# Side-chain replacements in a nanobody against a RelE/ParE family toxin

The target is a type II toxin-antitoxin system RelE/ParE family toxin from Endomicrobium trichonymphae: MRIFKTKRFGKLARKASITDTALKEAAGQVENFTDLGGDVYKLRFARDGEGKSGGYRFILFFRQGDKLILKYLFSKSNRANIKDDELKEFKDDAKTMLSLTNEQIEVQKKLCYLKELL

The starting binder is a 126-residue nanobody, numbered sequentially: QVQLQESGGGLVQAGGSLRLSCAASERTFGVLAYGWFRQGPGKEREFAAAIDLLSDSTYYADSVKGRFTISRDNDKNTVYLQMNSLKPDDTAVYYCAAATRRINEGTLGPRNFDYWGQGTQVTVSS

Co-folded model of the target and the binder:
């Protein structure tokens, strides 16, 4: 399974001091994903020493056996959840981004709009 | 979907220069190429310049070769058209376009581009 982060997610993760190693580990724990519909999932992420309810939430796009795209994150201290209109937009993005061809992905990586987590 | 917004048009004297910008939305997920097209008074929309994002190959209409340069800025998600040695015949509405397919010399027509900006007017006075 290929794992990516968007440029926006990368900026947010950097501000939260979340490493690519931690992102890869969290992305491998599919049993912890909450299905929001339309290949959009939410995942709890907690730093060392914090309870799961006190940390971050990731919004990600995922198809089993294909690819995972880390799209957005937020701190529960800053907002309780995403809005319904935001979720609708995420579902539209998931449809497009999960259907990208290999050439389209390579362009997104070349332009630094996606980064693959190796 | 991809949203494109042109800027930098205006009035300029013959022999002058302008730089057009095309800001692309963050939703450029499937874009493989950008192009600039133009439509003069009473004319059909015609190809001016394009860039293939995978190869960085650039293409120009014969009427603009050596005077126009297409480029891009990865950090700003922006495509530019530098227009030098402008002539009155360059007067047109200039459109930024994006394609979700690769381009080459045989695929530079407007039908090969999927997304279009609203255009910016360039007027070159004598």
């Amino acid at each position: 399974m290929r794992i990516f982060k968007t440029k926006r997610f990368g900026k947010l993760a950097r501000k939260a001091s979340i490493t690519d190693t931690a992102l890869k580990e969290a992305a491998g724990q599919v049993e912890n994903f909450t299905d929001l519909g339309g290949d959009v999932y939410k995942l709890r992420f907690a730093r060392d020493g914090e309870g799961k309810s006190g940390g971050y939430r990731f919004i990600l796009f995922f198809r089993q056996g294909d690819k995972l795209i880390l799209k957005y994150l937020f701190s529960k201290s800053n907002r309780a959840n995403i809005k319904d209109d935001e979720l609708k937009e995420f579902k539209d993005d998931a449809k497009t981004m999960l259907s990208l061809t290999n050439e389209q992905i390579e362009v997104q990586k070349k332009l630094c709009y996606l980064k693959e987590l190796l | 979907q991809v949203q494109l917004q042109e800027s930098g048009g205006g009035l300029v004297q013959a022999g002058g220069s302008l730089r057009l910008s095309c800001a692309a939305s963050e939703r450029t997920f499937g874009v493989l190429a950008y192009g600039w097209f133009r439509q003069g008074p009473g004319k059909e929309r015609e190809f001016a310049a394009a860039i293939d994002l995978l190869s960085d190959s650039t293409y120009y209409a014969d009427s603009v070769k050596g005077r126009f340069t297409i480029s891009r800025d990865n950090d700003k998600n922006t495509v530019y058209l530098q227009m030098n040695s402008l002539k009155p015949d360059d007067t047109a509405v200039y459109y930024c376009a994006a394609a979700t397919r690769r381009i080459n010399e045989g695929t530079l027509g407007p039908r090969n581009f999927d997304y279009w900006g609203q255009g910016t007017q360039v007027t070159v006075s004598s």

The site is mostly helical. The binder's CDR1 lies along target residues E89 to Q108, CDR2 meets V107 and K110, CDR3 reaches E103, and the framework touches K7, L111 and Y113. All structures and binding effects here come from computation, not measurement. Each mutant is compared with the parent, meaning the best design so far.

## F29W

In CDR1, F29 rests against target D93, T96, M97 and L100. So, F29W versus the parent: the mutant is predicted to bind tighter. Tryptophan gives up D93 but adds packing against target Q108, Y113 and L114, keeping the backbone hydrogen bond to Q108. Its larger ring probably fills this mostly hydrophobic pocket better. F29W is carried forward.

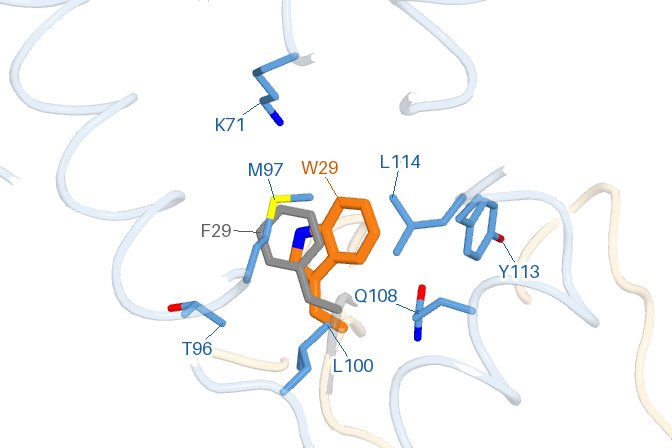
F29W, with the old side chain gray, the new one orange and target residues, including M97, Y113 and L114, blue. Throughout, dashed lines are the polar contacts of just the one model drawn; some don't hold up in repeat predictions, and the text doesn't count them.

## T28Q and L53W

T28 in CDR1 makes a backbone hydrogen bond to target Q108, while L53 in CDR2 touches V107 and bonds through the backbone to K110. In the modelled complex, this mutant is predicted to bind less favorably than the parent. W53 reaches target L111 but loses the K110 bond, and binder R27 trades its D93 salt bridge for contact with Y113. The lost polar contacts may outweigh the added packing.

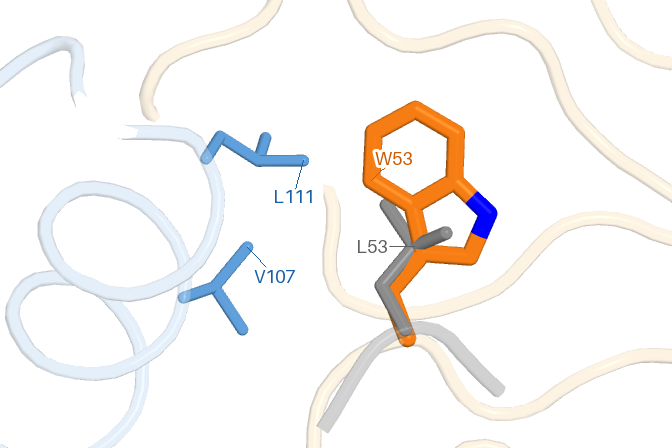
L53W beside target V107 and L111.

## G30Q

G30 in CDR1 offers only a backbone hydrogen bond to target Q104. The mutant's predicted grip tightens greatly. Glutamine keeps that bond and lies against target T96 and Q104, although binder W29 lets go of T96. A side chain here seems to cover surface that glycine leaves bare. G30Q joins the parent.

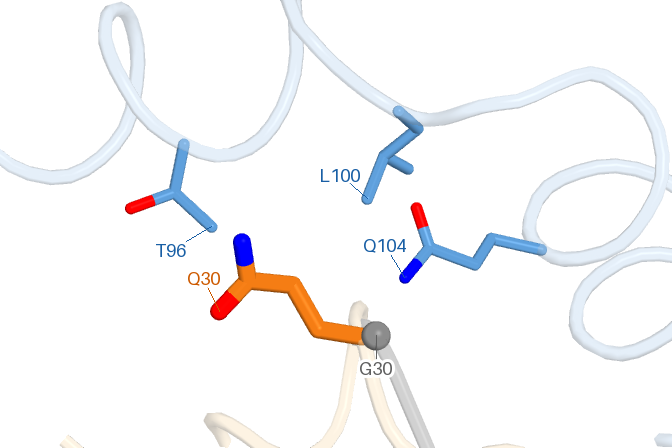
G30Q with target T96, L100 and Q104.

## L54E and D56Y

In CDR2, L54 lies across target E103, E106 and V107, and D56 forms a salt bridge with K110. The computed binding outlook is strongly negative. No reliable pose emerges. Plausibly, E54 is repelled by the target's glutamates while Y56 forfeits the salt bridge, but their effects cannot be separated.

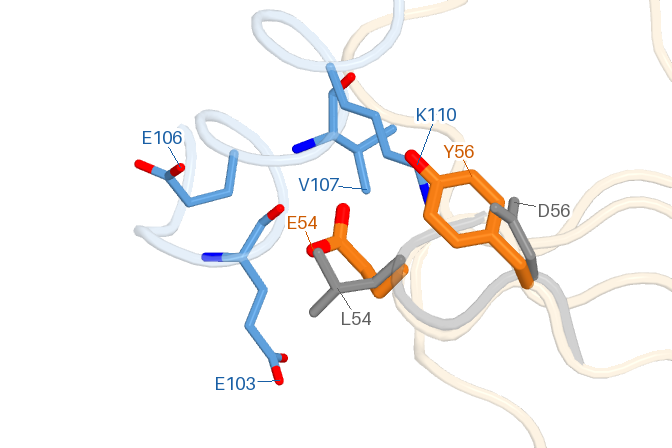
L54E and D56Y laid onto the parent's pose, near target E103, E106 and K110.

## L32I and L54R

L32 in CDR1 touches target Q104 and V107, and L54 shares V107. This pair is expected to worsen binding greatly. Again the model cannot place the binder with confidence. Arginine might seem suited to the nearby glutamates, but it also brings charge near target V107 and K110. Isoleucine's branching could equally be the problem.

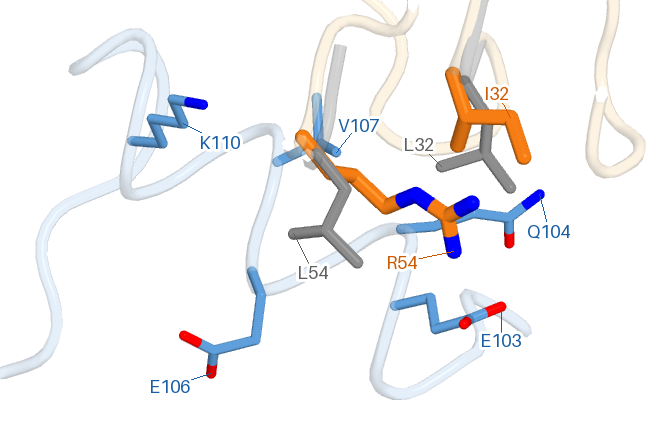
L32I and L54R laid onto the parent's pose, near target Q104, V107 and K110.

## L54Y

Here L54, which covers target E103, E106 and V107, changes alone. Mutant and parent are predicted to bind about the same. Tyrosine keeps those contacts and the backbone bond to K110, so an uncharged ring apparently does leucine's job without adding anything. The parent keeps leucine.

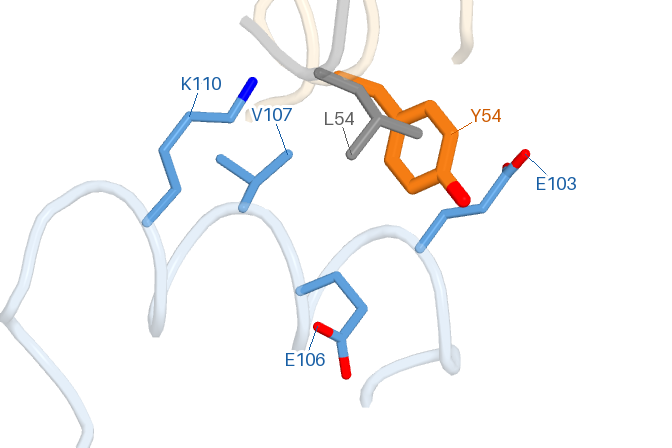
L54Y with target E103, E106, V107 and K110.

## S55Y

S55 in CDR2 only grazes target K110. In simulations, S55Y is predicted to bind less favorably than the parent. Tyrosine finds no new partner. Binder L32 gains target E103, but framework N74 loses its hold on L111 and Y113, suggesting that the bulk shifts the binder.

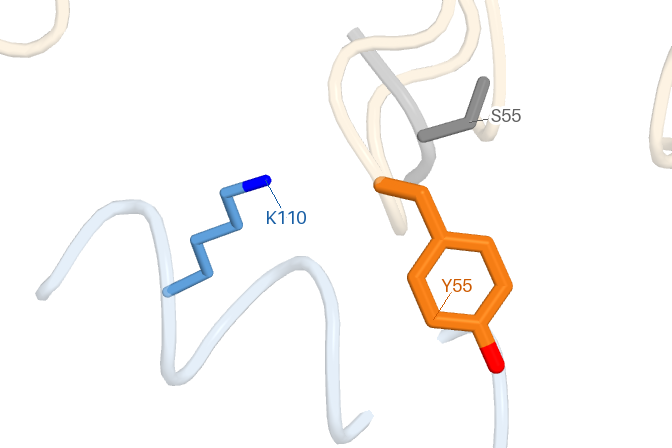
S55Y near target K110.

## R102S

R102 in CDR3 lies against target E103 and forms a salt bridge with it. With serine, the modelled grip loosens. The short, neutral side chain hardly reaches E103, so the lost charge pair is the likely cause. Binder W29 also regains target T96, while Q30 loses packing on Q104.

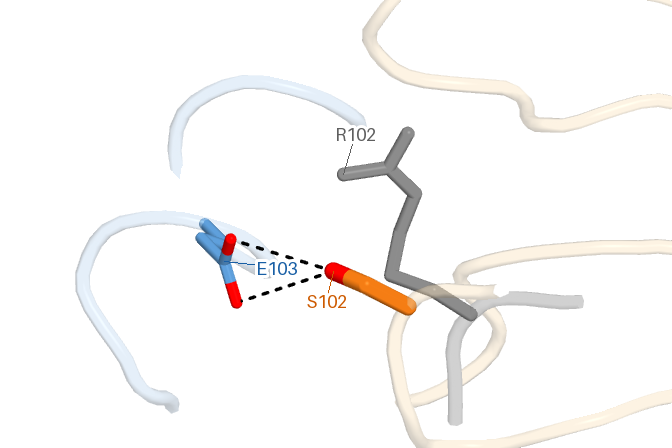
R102S near target E103.

## S55R and D56E

S55 brushes target K110, and D56 pairs with its charge. The predicted outlook for this mutant is negative. Neither new side chain holds a steady contact, and hydrogen bonds from binder L53 to K110 and N77 to Y113 disappear. Glutamate's extra length may misplace the charge, or arginine may repel the lysine.

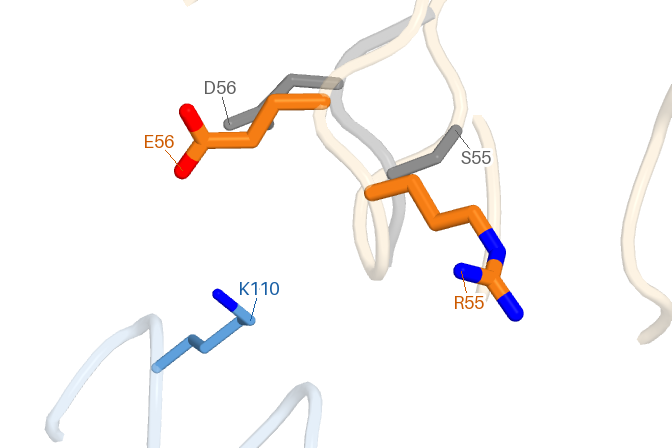
S55R and D56E near target K110.

## R27K and L32M

In CDR1, R27 forms a salt bridge with target D93, and L32 touches Q104 and V107. Together, these replacements are expected to improve binding. K27 pairs with both E89 and D93, and the flexible M32 extends its packing to E103. Either or both could explain the gain, and both are carried forward.

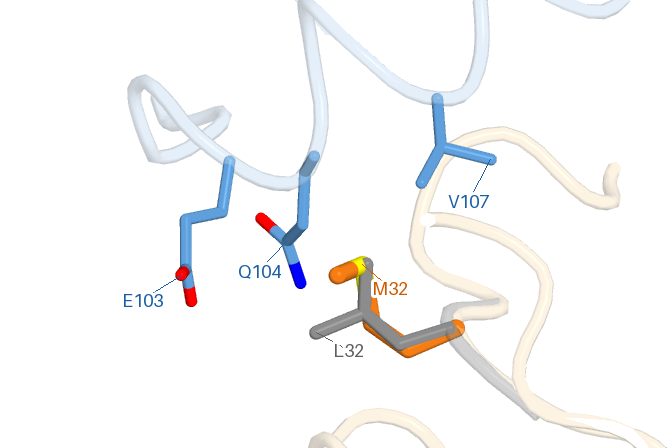
L32M with target E103, Q104 and V107.

## R102H

R102 still holds its salt bridge to target E103. Against the parent, R102H is predicted to bind far more weakly. Histidine, shorter and mostly neutral, makes only a hydrogen bond there, and binder L54 loses target E106. As with serine, the missing charge probably matters, though the contacts do not clearly explain the steeper drop.

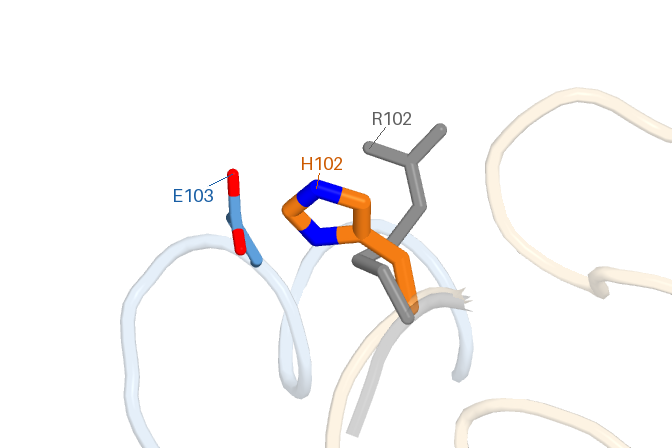
R102H near target E103.

## V31Q

V31 in CDR1 makes only glancing contact with target V107 and Q108. In the modelled complex, V31Q is expected to bind far less favorably. Glutamine touches them just as lightly, and binder N74 loses its backbone bond to Y113. That hardly explains so large an effect; perhaps valine supports the loop's shape.

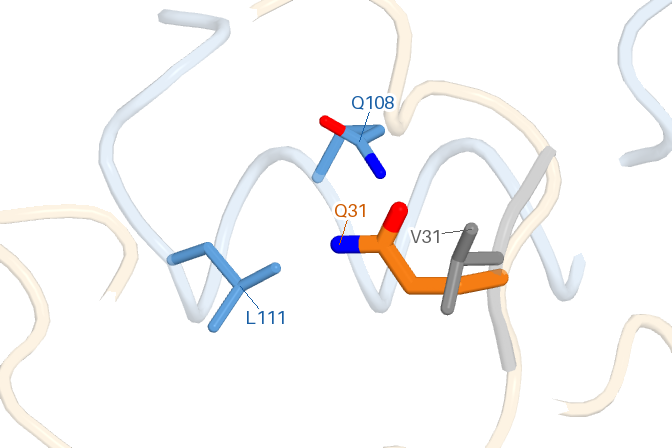
V31Q near target Q108 and L111.

## Q30L and L54W

Q30 rests on target T96 and Q104, and L54 on E103, E106 and V107. This mutant's computed grip loosens. W54 keeps leucine's contacts, but L30 stops packing against Q104 and binder R102 stops packing against E103. Leucine may suit the polar Q104 poorly, though tryptophan's bulk could also contribute.

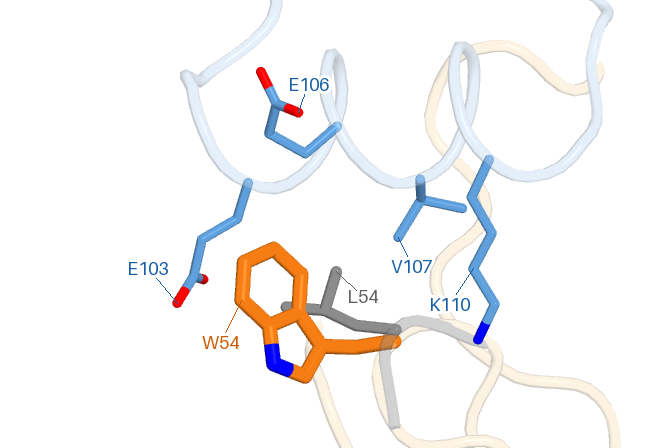
L54W with target E103, E106, V107 and K110.

## S55T

S55 sits at the interface's edge, just touching target K110. The predicted outlook for S55T is neutral. Threonine makes the same faint contact, and its extra methyl group seems small enough to disturb nothing. Serine stays.

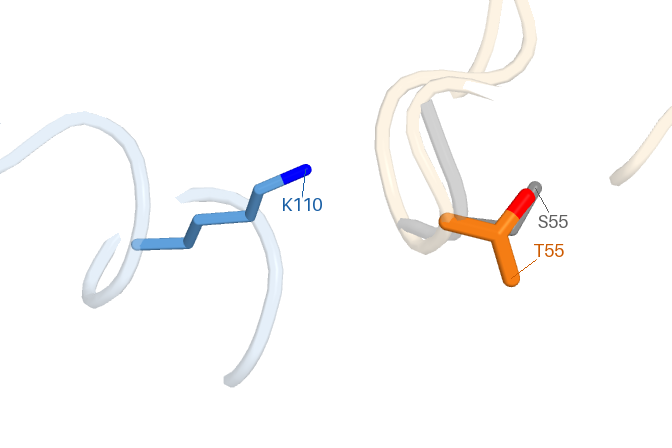
S55T near target K110.

## Q30G

This replacement restores glycine where Q30 lies against target T96 and Q104. It is expected to worsen binding greatly. The backbone bond to Q104 survives, and binder T100 adds another, but the side-chain packing is gone. This mirrors G30Q and supports the idea that the surface needs covering.

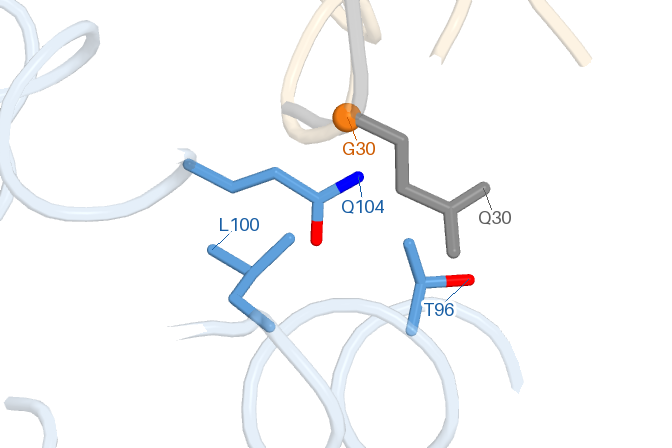
Q30G with target T96, L100 and Q104.

## W29D

W29 now nestles among target T6, M97, L100, Q108, Y113 and L114. Compared with the parent, W29D is predicted to bind far more weakly. No dependable pose is found. Aspartate presumably leaves the pocket largely empty and puts a charge among nonpolar side chains.

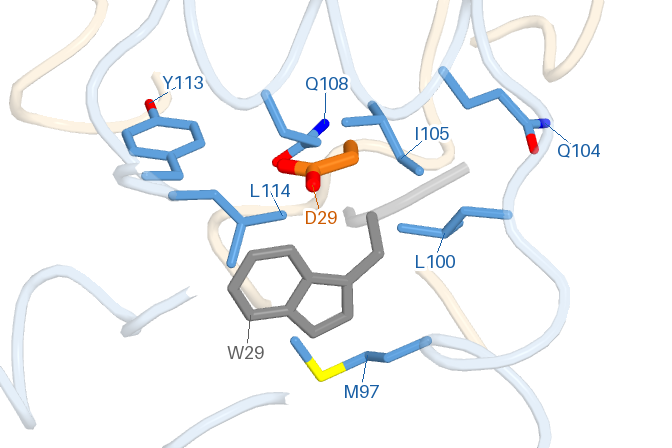
W29D laid onto the parent's pose, near target M97, L100, Y113 and L114.

## W29Y and M32L

W29 occupies that same pocket, while M32 spans target E103, Q104 and V107. In simulations, this mutant's predicted binding is less favorable than the parent's. Y29 gains a hydrogen bond to target K71 and contact with T96, but no longer packs against T6, Q108, Y113 or L114. L32 loses E103. The new bond apparently cannot repay the combined loss of packing.

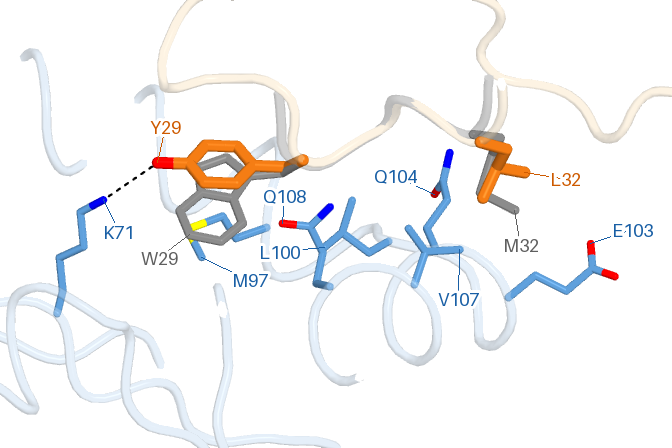
W29Y and M32L with target K71, M97, L100, E103 and V107.

## T28E

T28 contributes a backbone bond to target Q108. With glutamate, the predicted grip loosens greatly. That bond remains, but binder K27 loses its salt bridges to E89 and D93, and Q30 loses its backbone bond to Q104. The new negative charge may distract the neighboring lysine or be repelled by the target's acidic patch.

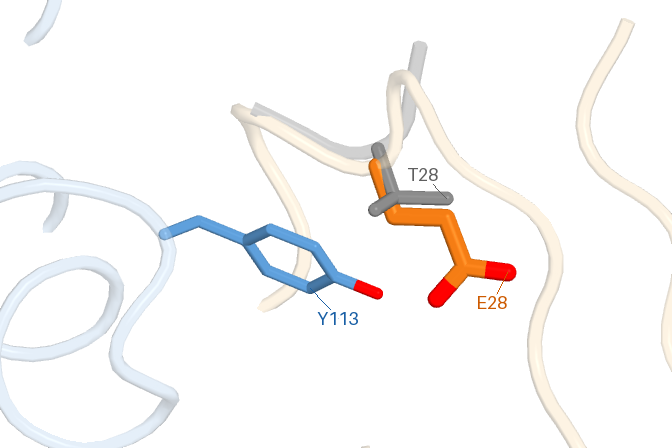
T28E near target Y113.

## The resulting design

The best design carries R27K, F29W, G30Q and L32M: QVQLQESGGGLVQAGGSLRLSCAASEKTWQVMAYGWFRQGPGKEREFAAAIDLLSDSTYYADSVKGRFTISRDNDKNTVYLQMNSLKPDDTAVYYCAAATRRINEGTLGPRNFDYWGQGTQVTVSS

It is predicted to bind far better than the starting nanobody, with a confidently modelled interface.

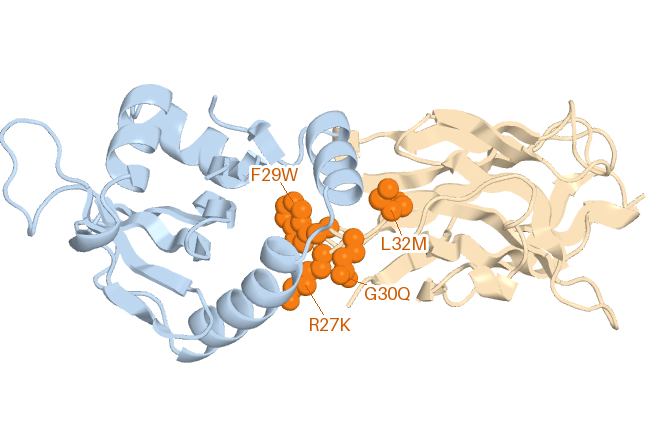
The whole complex, with the target pale blue, the binder pale orange and the changed side chains as orange spheres.

## What this target wants

The predictions favor a large aromatic side chain, preferably tryptophan, at binder position 29, filling the pocket around target M97, L100, Y113 and L114. They favor glutamine at 30 to cover target T96 and Q104. Lysine at 27, facing E89 and D93, and methionine at 32, lying along E103 to V107, are favored as a pair.

The models also favor keeping binder R102 opposite target E103 and D56 opposite K110, although D56 is never changed alone. Leucine or tyrosine suits position 54, and serine or threonine suits 55.

The replacements they disfavor are an acid at 28 or 29, glycine at 30, glutamine in place of V31, bulk at 55 and loss of the charge at 102. Charge at 54 is also suspect, though it appears only alongside other replacements.